Editing a Minibinder Against EthD

The target is the ethyl tert-butyl ether degradation protein EthD from a Rhodobiaceae bacterium.

Target sequence, possibly a single domain of the protein: MIKLSFCLTRKSHLSRSEFQDYWINKHAPLVKSVSKDLKILKYDQIHCQNFDYLDTLRRARVPEGDFPHDYDGIAELYWGSWNIFKNINNEKKSRDAARLLWEDESKFINFHKSPQMFSNIKEIF

Starting minibinder sequence: SEDLTPEEREMLEGRKQESDMSDEDVKKLKKLLIEKFGDLDLSKLTPKEISGMFEEIKKENEDFSDMNFSPGFQRLIISDVIIQLQ

Here is the predicted structure of the unmutated complex.
């Protein structure tokens, strides 16, 4: 099983709450509707929040200066294998689904500030 | 769609071209690129070099001779080829 993490930065005209509301209420149903076409096994949205004491926790590691770039959310998507993922674009229905998701993402995500990464999961406990 | 940058519009056109192409043609195009150019470091190519590669494929393959592959489409297909070569 492989995972894609998409660390999301909102477009500048949006507040974080506007971004997160669109993401769960508009974008998430779209992802669900095309998940079989994209062979996505699992989709999680991690909605980043500024809970009390977060700045104190951060200052324990970054005593002075600006904190590193702060994301608004993290999308976690799962596929059964690398071979499954790398062959998705061979099917028109999958290309159609990818276009639909990309078009919707372009409305609220700043792509230049939103890195993606593949990972293998190391479960410790 | 209201605030797409020029780069985003180029990528949207490329995705429309990719989604409209048949499965057979997509697979054939990627296979031809791999066979002819798979020994190159494709991640280091300029847009002009990539465009030249697609023009060579079109000259050699009648199935593609009438197709106009936008820069956005070229980027998407080259990315797919790089992934395949992993």

Every structure described here, and every gain, loss or lack of change in binding, is estimated by computation rather than measured.

The first candidate carries Ser19Tyr, in helix 1 of the binder, and predicted affinity decreases sharply. Ser19 hydrogen bonds through its backbone to the target's Lys92, whereas the tyrosine variant cannot be placed reliably on the target. A backbone bond requires close approach, so there may be too little room for an aromatic ring. The starting design remains the incumbent, the best design so far and the basis for the next edit.

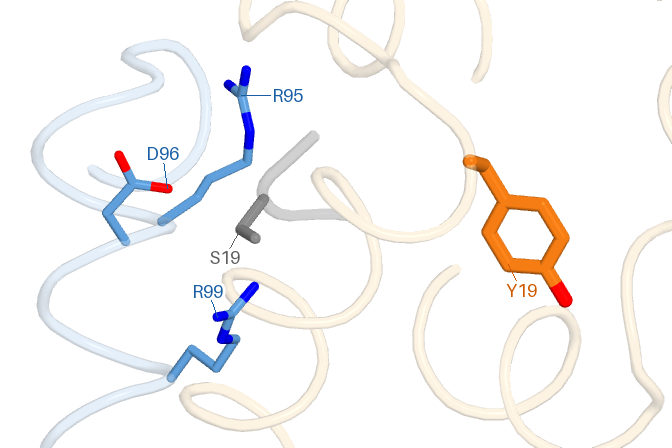
Ser19Tyr laid onto the incumbent's pose, with the old side chain in gray, the new one in orange and the target's Arg95, Asp96 and Arg99 in blue. The close-ups each come from a single predicted structure, whose polar contacts are dashed; only those that persist from model to model count as bonds in the text.

Glu8Asp in helix 1 and Ile83Leu in helix 4 together come out behind in the prediction. Glu8 forms a salt bridge with the target's Lys11, which the shorter aspartate loses, and the binder's neighboring Glu7 loses its hydrogen bond to target His112. Leu83 keeps the isoleucine's contacts with target Trp82 and Lys86 and adds Phe85. The lost polar contacts are a plausible cause, although the effects of the two edits cannot be separated.

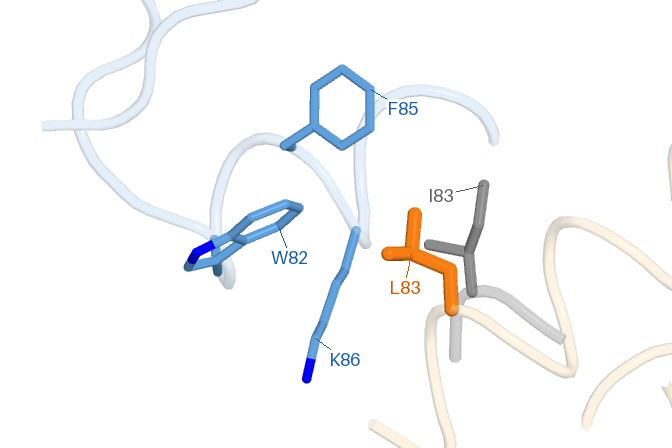
Ile83Leu with the target's Trp82, Phe85 and Lys86.

Glu8Met, paired with Ser22Tyr in the loop after helix 1, is predicted to impair binding severely. Methionine has no charge to offer the target's Lys11, and tyrosine puts a large ring where serine only grazes target Arg95. No dependable bound structure emerges, and either edit could be responsible.

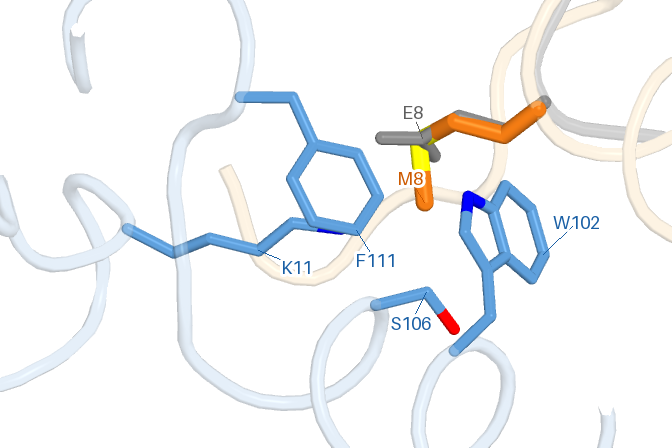
Glu8Met superimposed on the incumbent's pose, with target residues Lys11, Trp102, Ser106 and Phe111.

With Arg15Glu in helix 1, predicted affinity falls steeply. Arg15 lies against the target's Arg99 and Trp102, but the glutamate variant has no well-defined binding mode. An acid might seem a natural partner for that target arginine. The result suggests instead that this position needs a long or broad side chain to cover the surface.

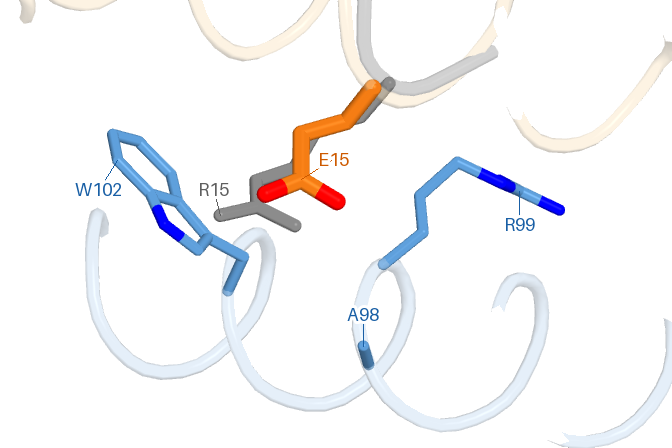
A close-up of Arg15Glu and the target's Ala98, Arg99 and Trp102.

Glu18Met, also in helix 1, is predicted to improve binding greatly. Both residues rest against the target's Arg95 and hydrogen bond to it through the backbone, so the contacts alone do not explain the gain. One possibility is that methionine suits the hydrocarbon stretch of the arginine side chain and costs less to remove from water than a carboxylate does. This candidate becomes the incumbent.

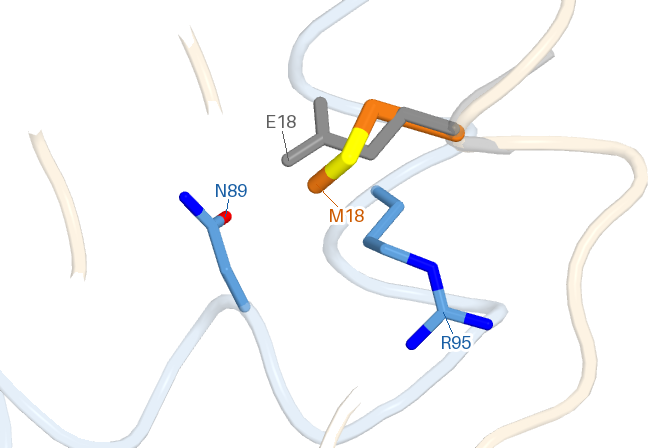
Glu18Met shown with target residues Asn89 and Arg95.

The next candidate combines Glu7Asp in helix 1 with Asp23Arg in helix 2, and it comes out far behind in the prediction. Glu7 can hydrogen bond to the target's His112. Asp23 contacts target Asn90 and Glu91, hydrogen bonds to the backbone of Lys92 and forms a salt bridge with Arg95. The variant finds no convincing placement. Reversing the charge beside that arginine is the likelier cause, though it is not tested alone.

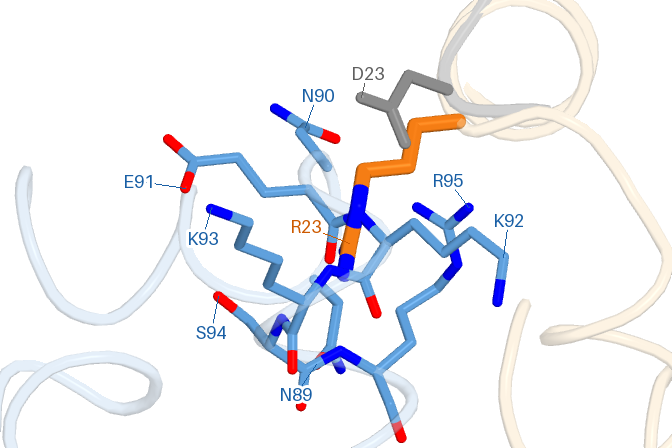
Asp23Arg laid onto the incumbent's pose, with the target's stretch from Asn89 to Arg95.

Leu12Trp in helix 1 and Lys30Leu in helix 2 are jointly predicted to be harmful. Trp12 keeps the leucine's contacts with target Trp102 and Glu103 and adds a hydrogen bond to Glu103, while the binder's Gln84 gains one to the backbone of target Lys86. Leu30, however, gives up the lysine's hydrogen bond to target Asn90 and scarcely reaches that residue. This loss, or the bulk of the tryptophan, may outweigh the new bonds.

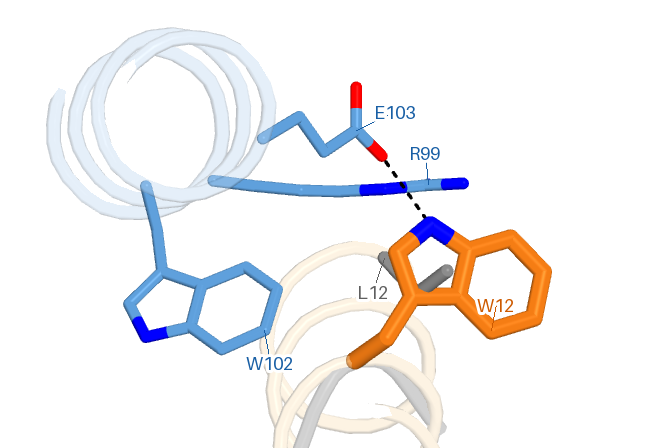
Leu12Trp with the target's Arg99, Trp102 and Glu103.

Arg15Trp leaves predicted affinity about the same. The indole ring preserves the arginine's contacts with target Arg99 and Trp102 and also reaches Ala98. Set beside the glutamate result, this suggests that position 15 can do without a positive charge as long as it supplies a broad packing surface. The incumbent keeps Arg15.

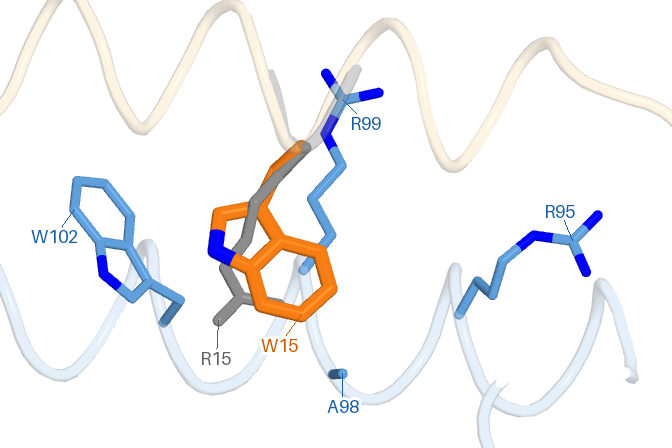
A close-up of Arg15Trp with target residues Arg95, Ala98, Arg99 and Trp102.

Lys30Tyr is predicted to be harmless, though it brings no gain. The lysine's hydrogen bond to target Asn90 disappears, and the tyrosine only brushes Asn89 and Asn90. That bond therefore seems dispensable, which cautions against blaming its loss alone for the earlier result with Leu12Trp and Lys30Leu. The edit is not kept.

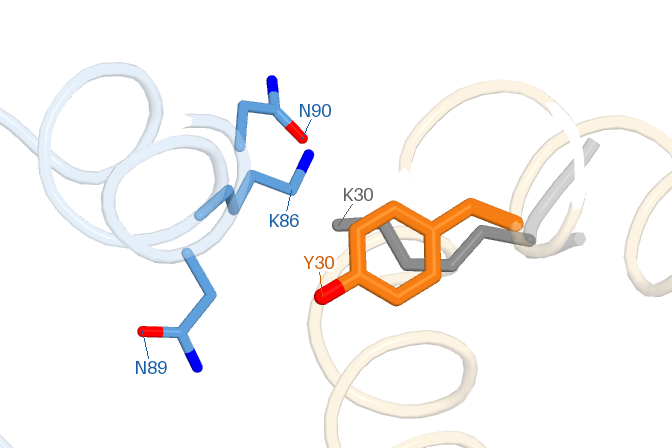
Lys30Tyr and the target's Lys86, Asn89 and Asn90.

At the binder's C-terminus, Gln86Lys makes no appreciable difference to predicted binding. Glutamine and lysine both lean on the target's Trp82, probably through the methylene groups they have in common, and the added charge appears to matter little. The incumbent is unchanged.

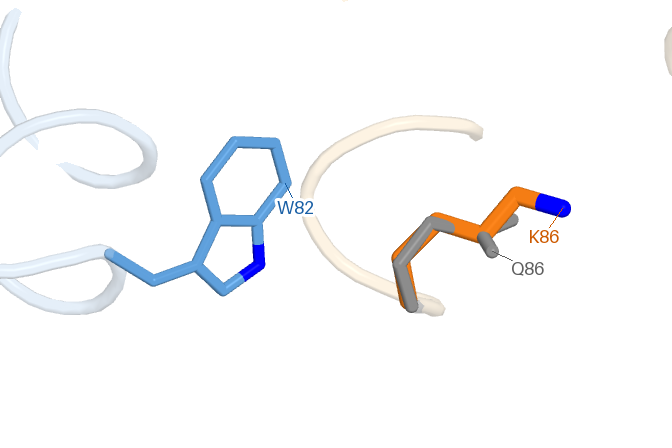
The binder's Gln86Lys edit, shown with the target's Trp82.

When Arg15Tyr is combined with Ile83Ala, predicted affinity increases. Tyr15 covers target Ala98 as well as Arg99 and Trp102, much as tryptophan does. Ala83 gives up the contact that isoleucine makes with target Phe85 in the incumbent, but stays against Trp82 and Lys86 and gains a hydrogen bond from its own backbone to Trp82. Next to it, the binder's Gln84 now lies against target Lys86 and hydrogen bonds to that residue's backbone and to Asn87. A smaller side chain may let helix 4 settle closer, although neither edit is tested alone. Both pass into the new incumbent.

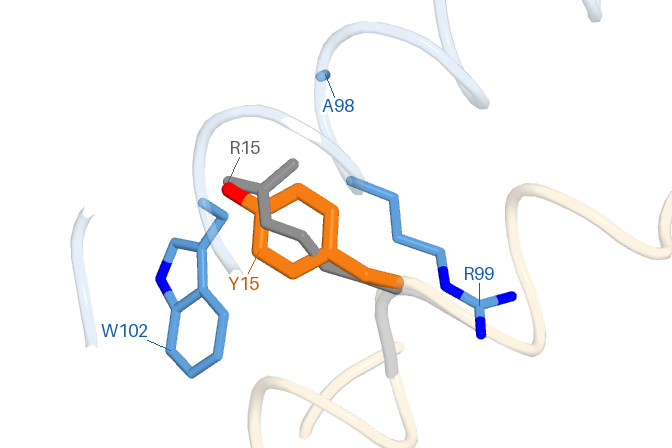
Arg15Tyr with target residues Ala98, Arg99 and Trp102.

Leu12Arg in helix 1, with Lys27Ile in helix 2, comes out ahead in the prediction. Arg12 stays on the target's Trp102 but loses the leucine's contact with Glu103, so there is no new salt bridge to credit. Ile27 sits against target Asn90 as the lysine does. Elsewhere, the binder's Lys16 no longer holds its charge close to target Arg99. Relief of that repulsion may contribute, but the gain cannot be assigned to either edit. Both are carried forward.

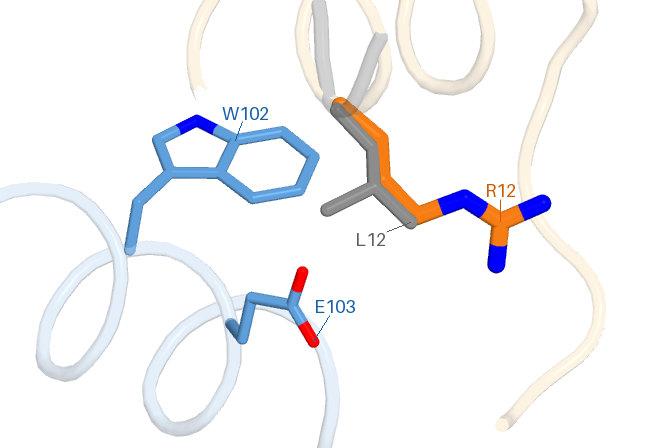
A close-up of Leu12Arg and the target's Trp102 and Glu103.

Glu2Asn, near the N-terminus, and Asp23Ile are together predicted to be very harmful. Glu2 only skims the target's Lys11 and His13, whereas Asp23 touches target Glu91, bonds to the Lys92 backbone and pairs with Arg95. An isoleucine side chain can make neither polar interaction, which probably explains why the modelled complex becomes uncertain.

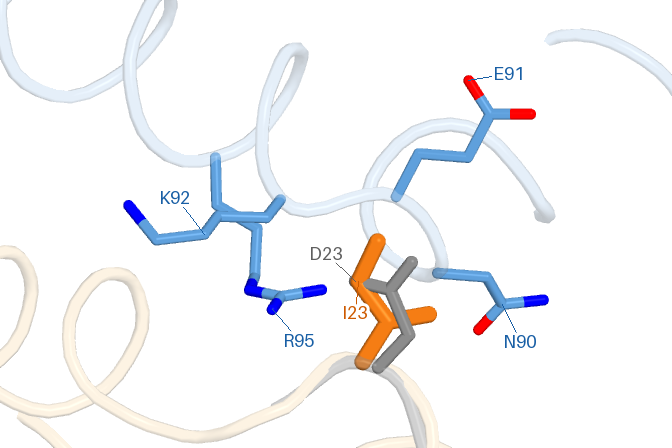
Asp23Ile superimposed on the incumbent's pose, with the target's Asn90, Glu91, Lys92 and Arg95.

Asp80Ser, in helix 4, finishes level with the incumbent in the prediction. Serine keeps the hydrogen bond to target Asn89 but not the aspartate's packing against it. The binder's Lys30 also gains a hydrogen bond to that asparagine, while its Ala83 loses contact with target Lys86. These small shifts may cancel, and Asp80 is retained.

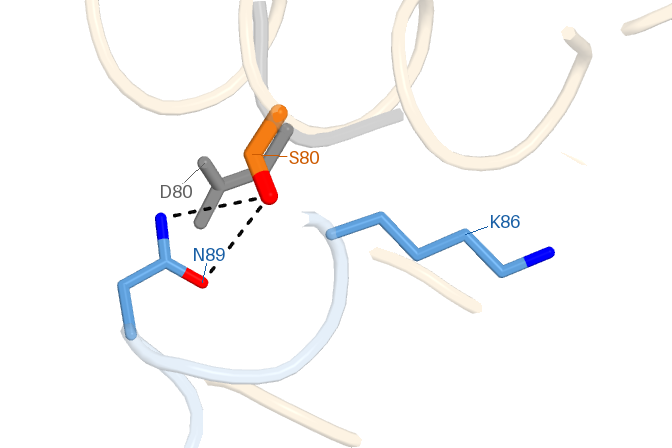
Asp80Ser shown with target residues Lys86 and Asn89.

With Val26Glu in helix 2 and Gln84Arg in helix 4, predicted affinity decreases greatly. Like valine, Glu26 lies against the target's Arg95, and it forms no salt bridge there. Arg84 loses the glutamine's hydrogen bonds to the target's Lys86 backbone and Asn87, keeping only glancing contacts. The losses spread: the binder's Ile27 no longer packs against target Asn90, its Lys30 no longer bonds to that residue, and its Ala83 loses the backbone bond to target Trp82. The pair appears to loosen this whole side of the interface and is discarded.

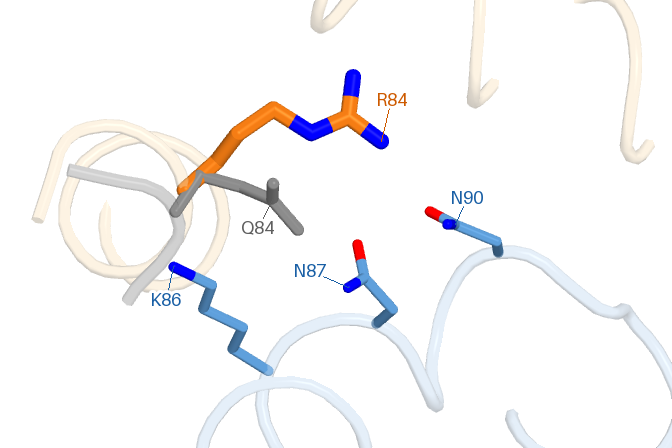
Gln84Arg with the target's Lys86, Asn87 and Asn90.

Ser22Tyr together with Asp23Glu is predicted to weaken binding drastically. Ser22 has only marginal contact with target Arg95, while Asp23 engages both that arginine and the Lys92 backbone. The variant has no trustworthy bound arrangement. Glutamate preserves the charge, but its extra length may spoil the geometry. However, Ser22Tyr also appears in an earlier candidate that fares badly, and it could be responsible by itself. The incumbent stands.

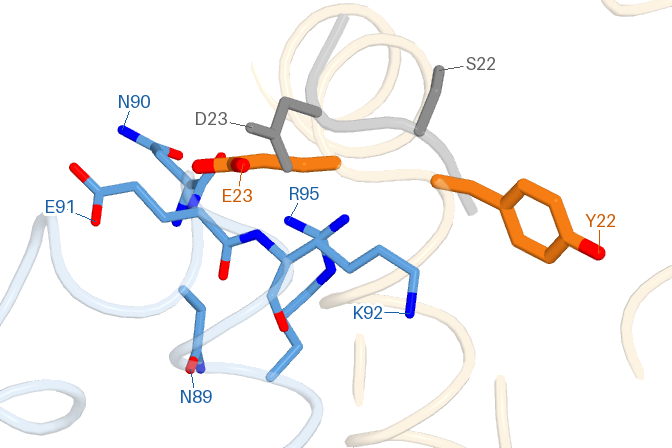
Ser22Tyr and Asp23Glu laid onto the incumbent's pose, with target residues Asn89, Asn90, Glu91, Lys92 and Arg95.

Glu2Asp is predicted to be neutral. Glu2 is only just within reach of the target's Lys11 and His13, and the shorter aspartate makes no persistent contact. The tolerance of this position supports the inference that Asp23Ile does the damage when paired with Glu2Asn. The edit is not adopted.

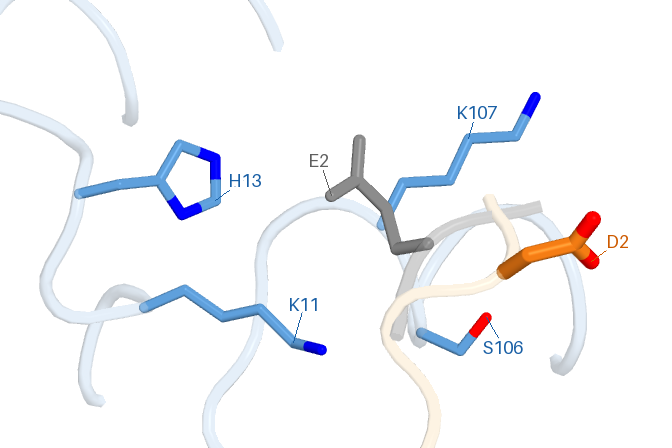
A close-up of Glu2Asp with the target's Lys11, His13, Ser106 and Lys107.

The best design overall carries Leu12Arg, Arg15Tyr, Glu18Met, Lys27Ile and Ile83Ala. It comes out far ahead of the starting design in the prediction, and its interface is modelled with confidence.

Its sequence is: SEDLTPEEREMREGYKQMSDMSDEDVIKLKKLLIEKFGDLDLSKLTPKEISGMFEEIKKENEDFSDMNFSPGFQRLIISDVIAQLQ

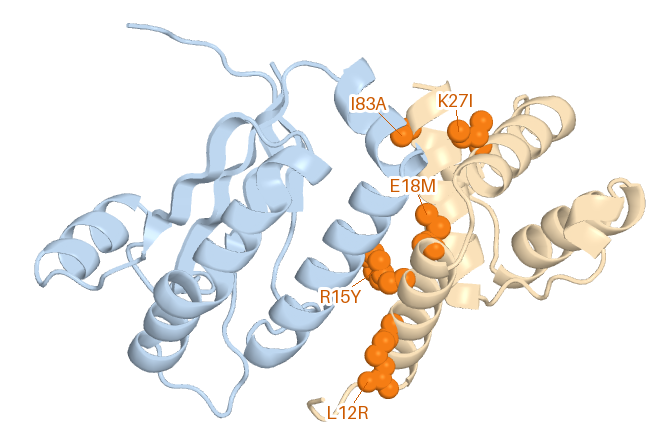
The whole final complex, with the target in pale blue, the binder in pale orange and the side chains that differ from the start as orange spheres.

The predictions favor a binder that fits closely around the target's Lys92 and Arg95. Binder residues Met18, Ser19 and Met21 hydrogen bond to this region through their backbones, Val26 packs against it, and Asp23 supplies a hydrogen bond and a salt bridge. Methionine in place of glutamate at position 18 is the only gain traced to a single edit. Position 19 appears to need a small side chain, and position 23 is best left as aspartate, although every replacement there comes with a second edit.

On one flank, the target's Ala98, Arg99 and Trp102 favor broad packing surfaces, supplied by the binder's Met11, Arg12 and Tyr15; arginine or tryptophan also serves at position 15. On the other, the target's stretch from Trp82 to Asn90 is best matched by a small residue at binder position 83, a hydrogen-bonding glutamine at 84 and isoleucine at 27, though this evidence comes from paired edits. Binder positions 2, 30, 80 and 86 tolerate the single edits tried.

The predictions disfavor a bulky ring at binder position 19 and glutamate at 15. With less certainty, they also argue against tyrosine at 22, glutamate at 26, arginine at 84 and the replacement of Glu8. Apart from Asp23, the binder residues facing the target's arginines seem better chosen for their packing than for an opposite charge.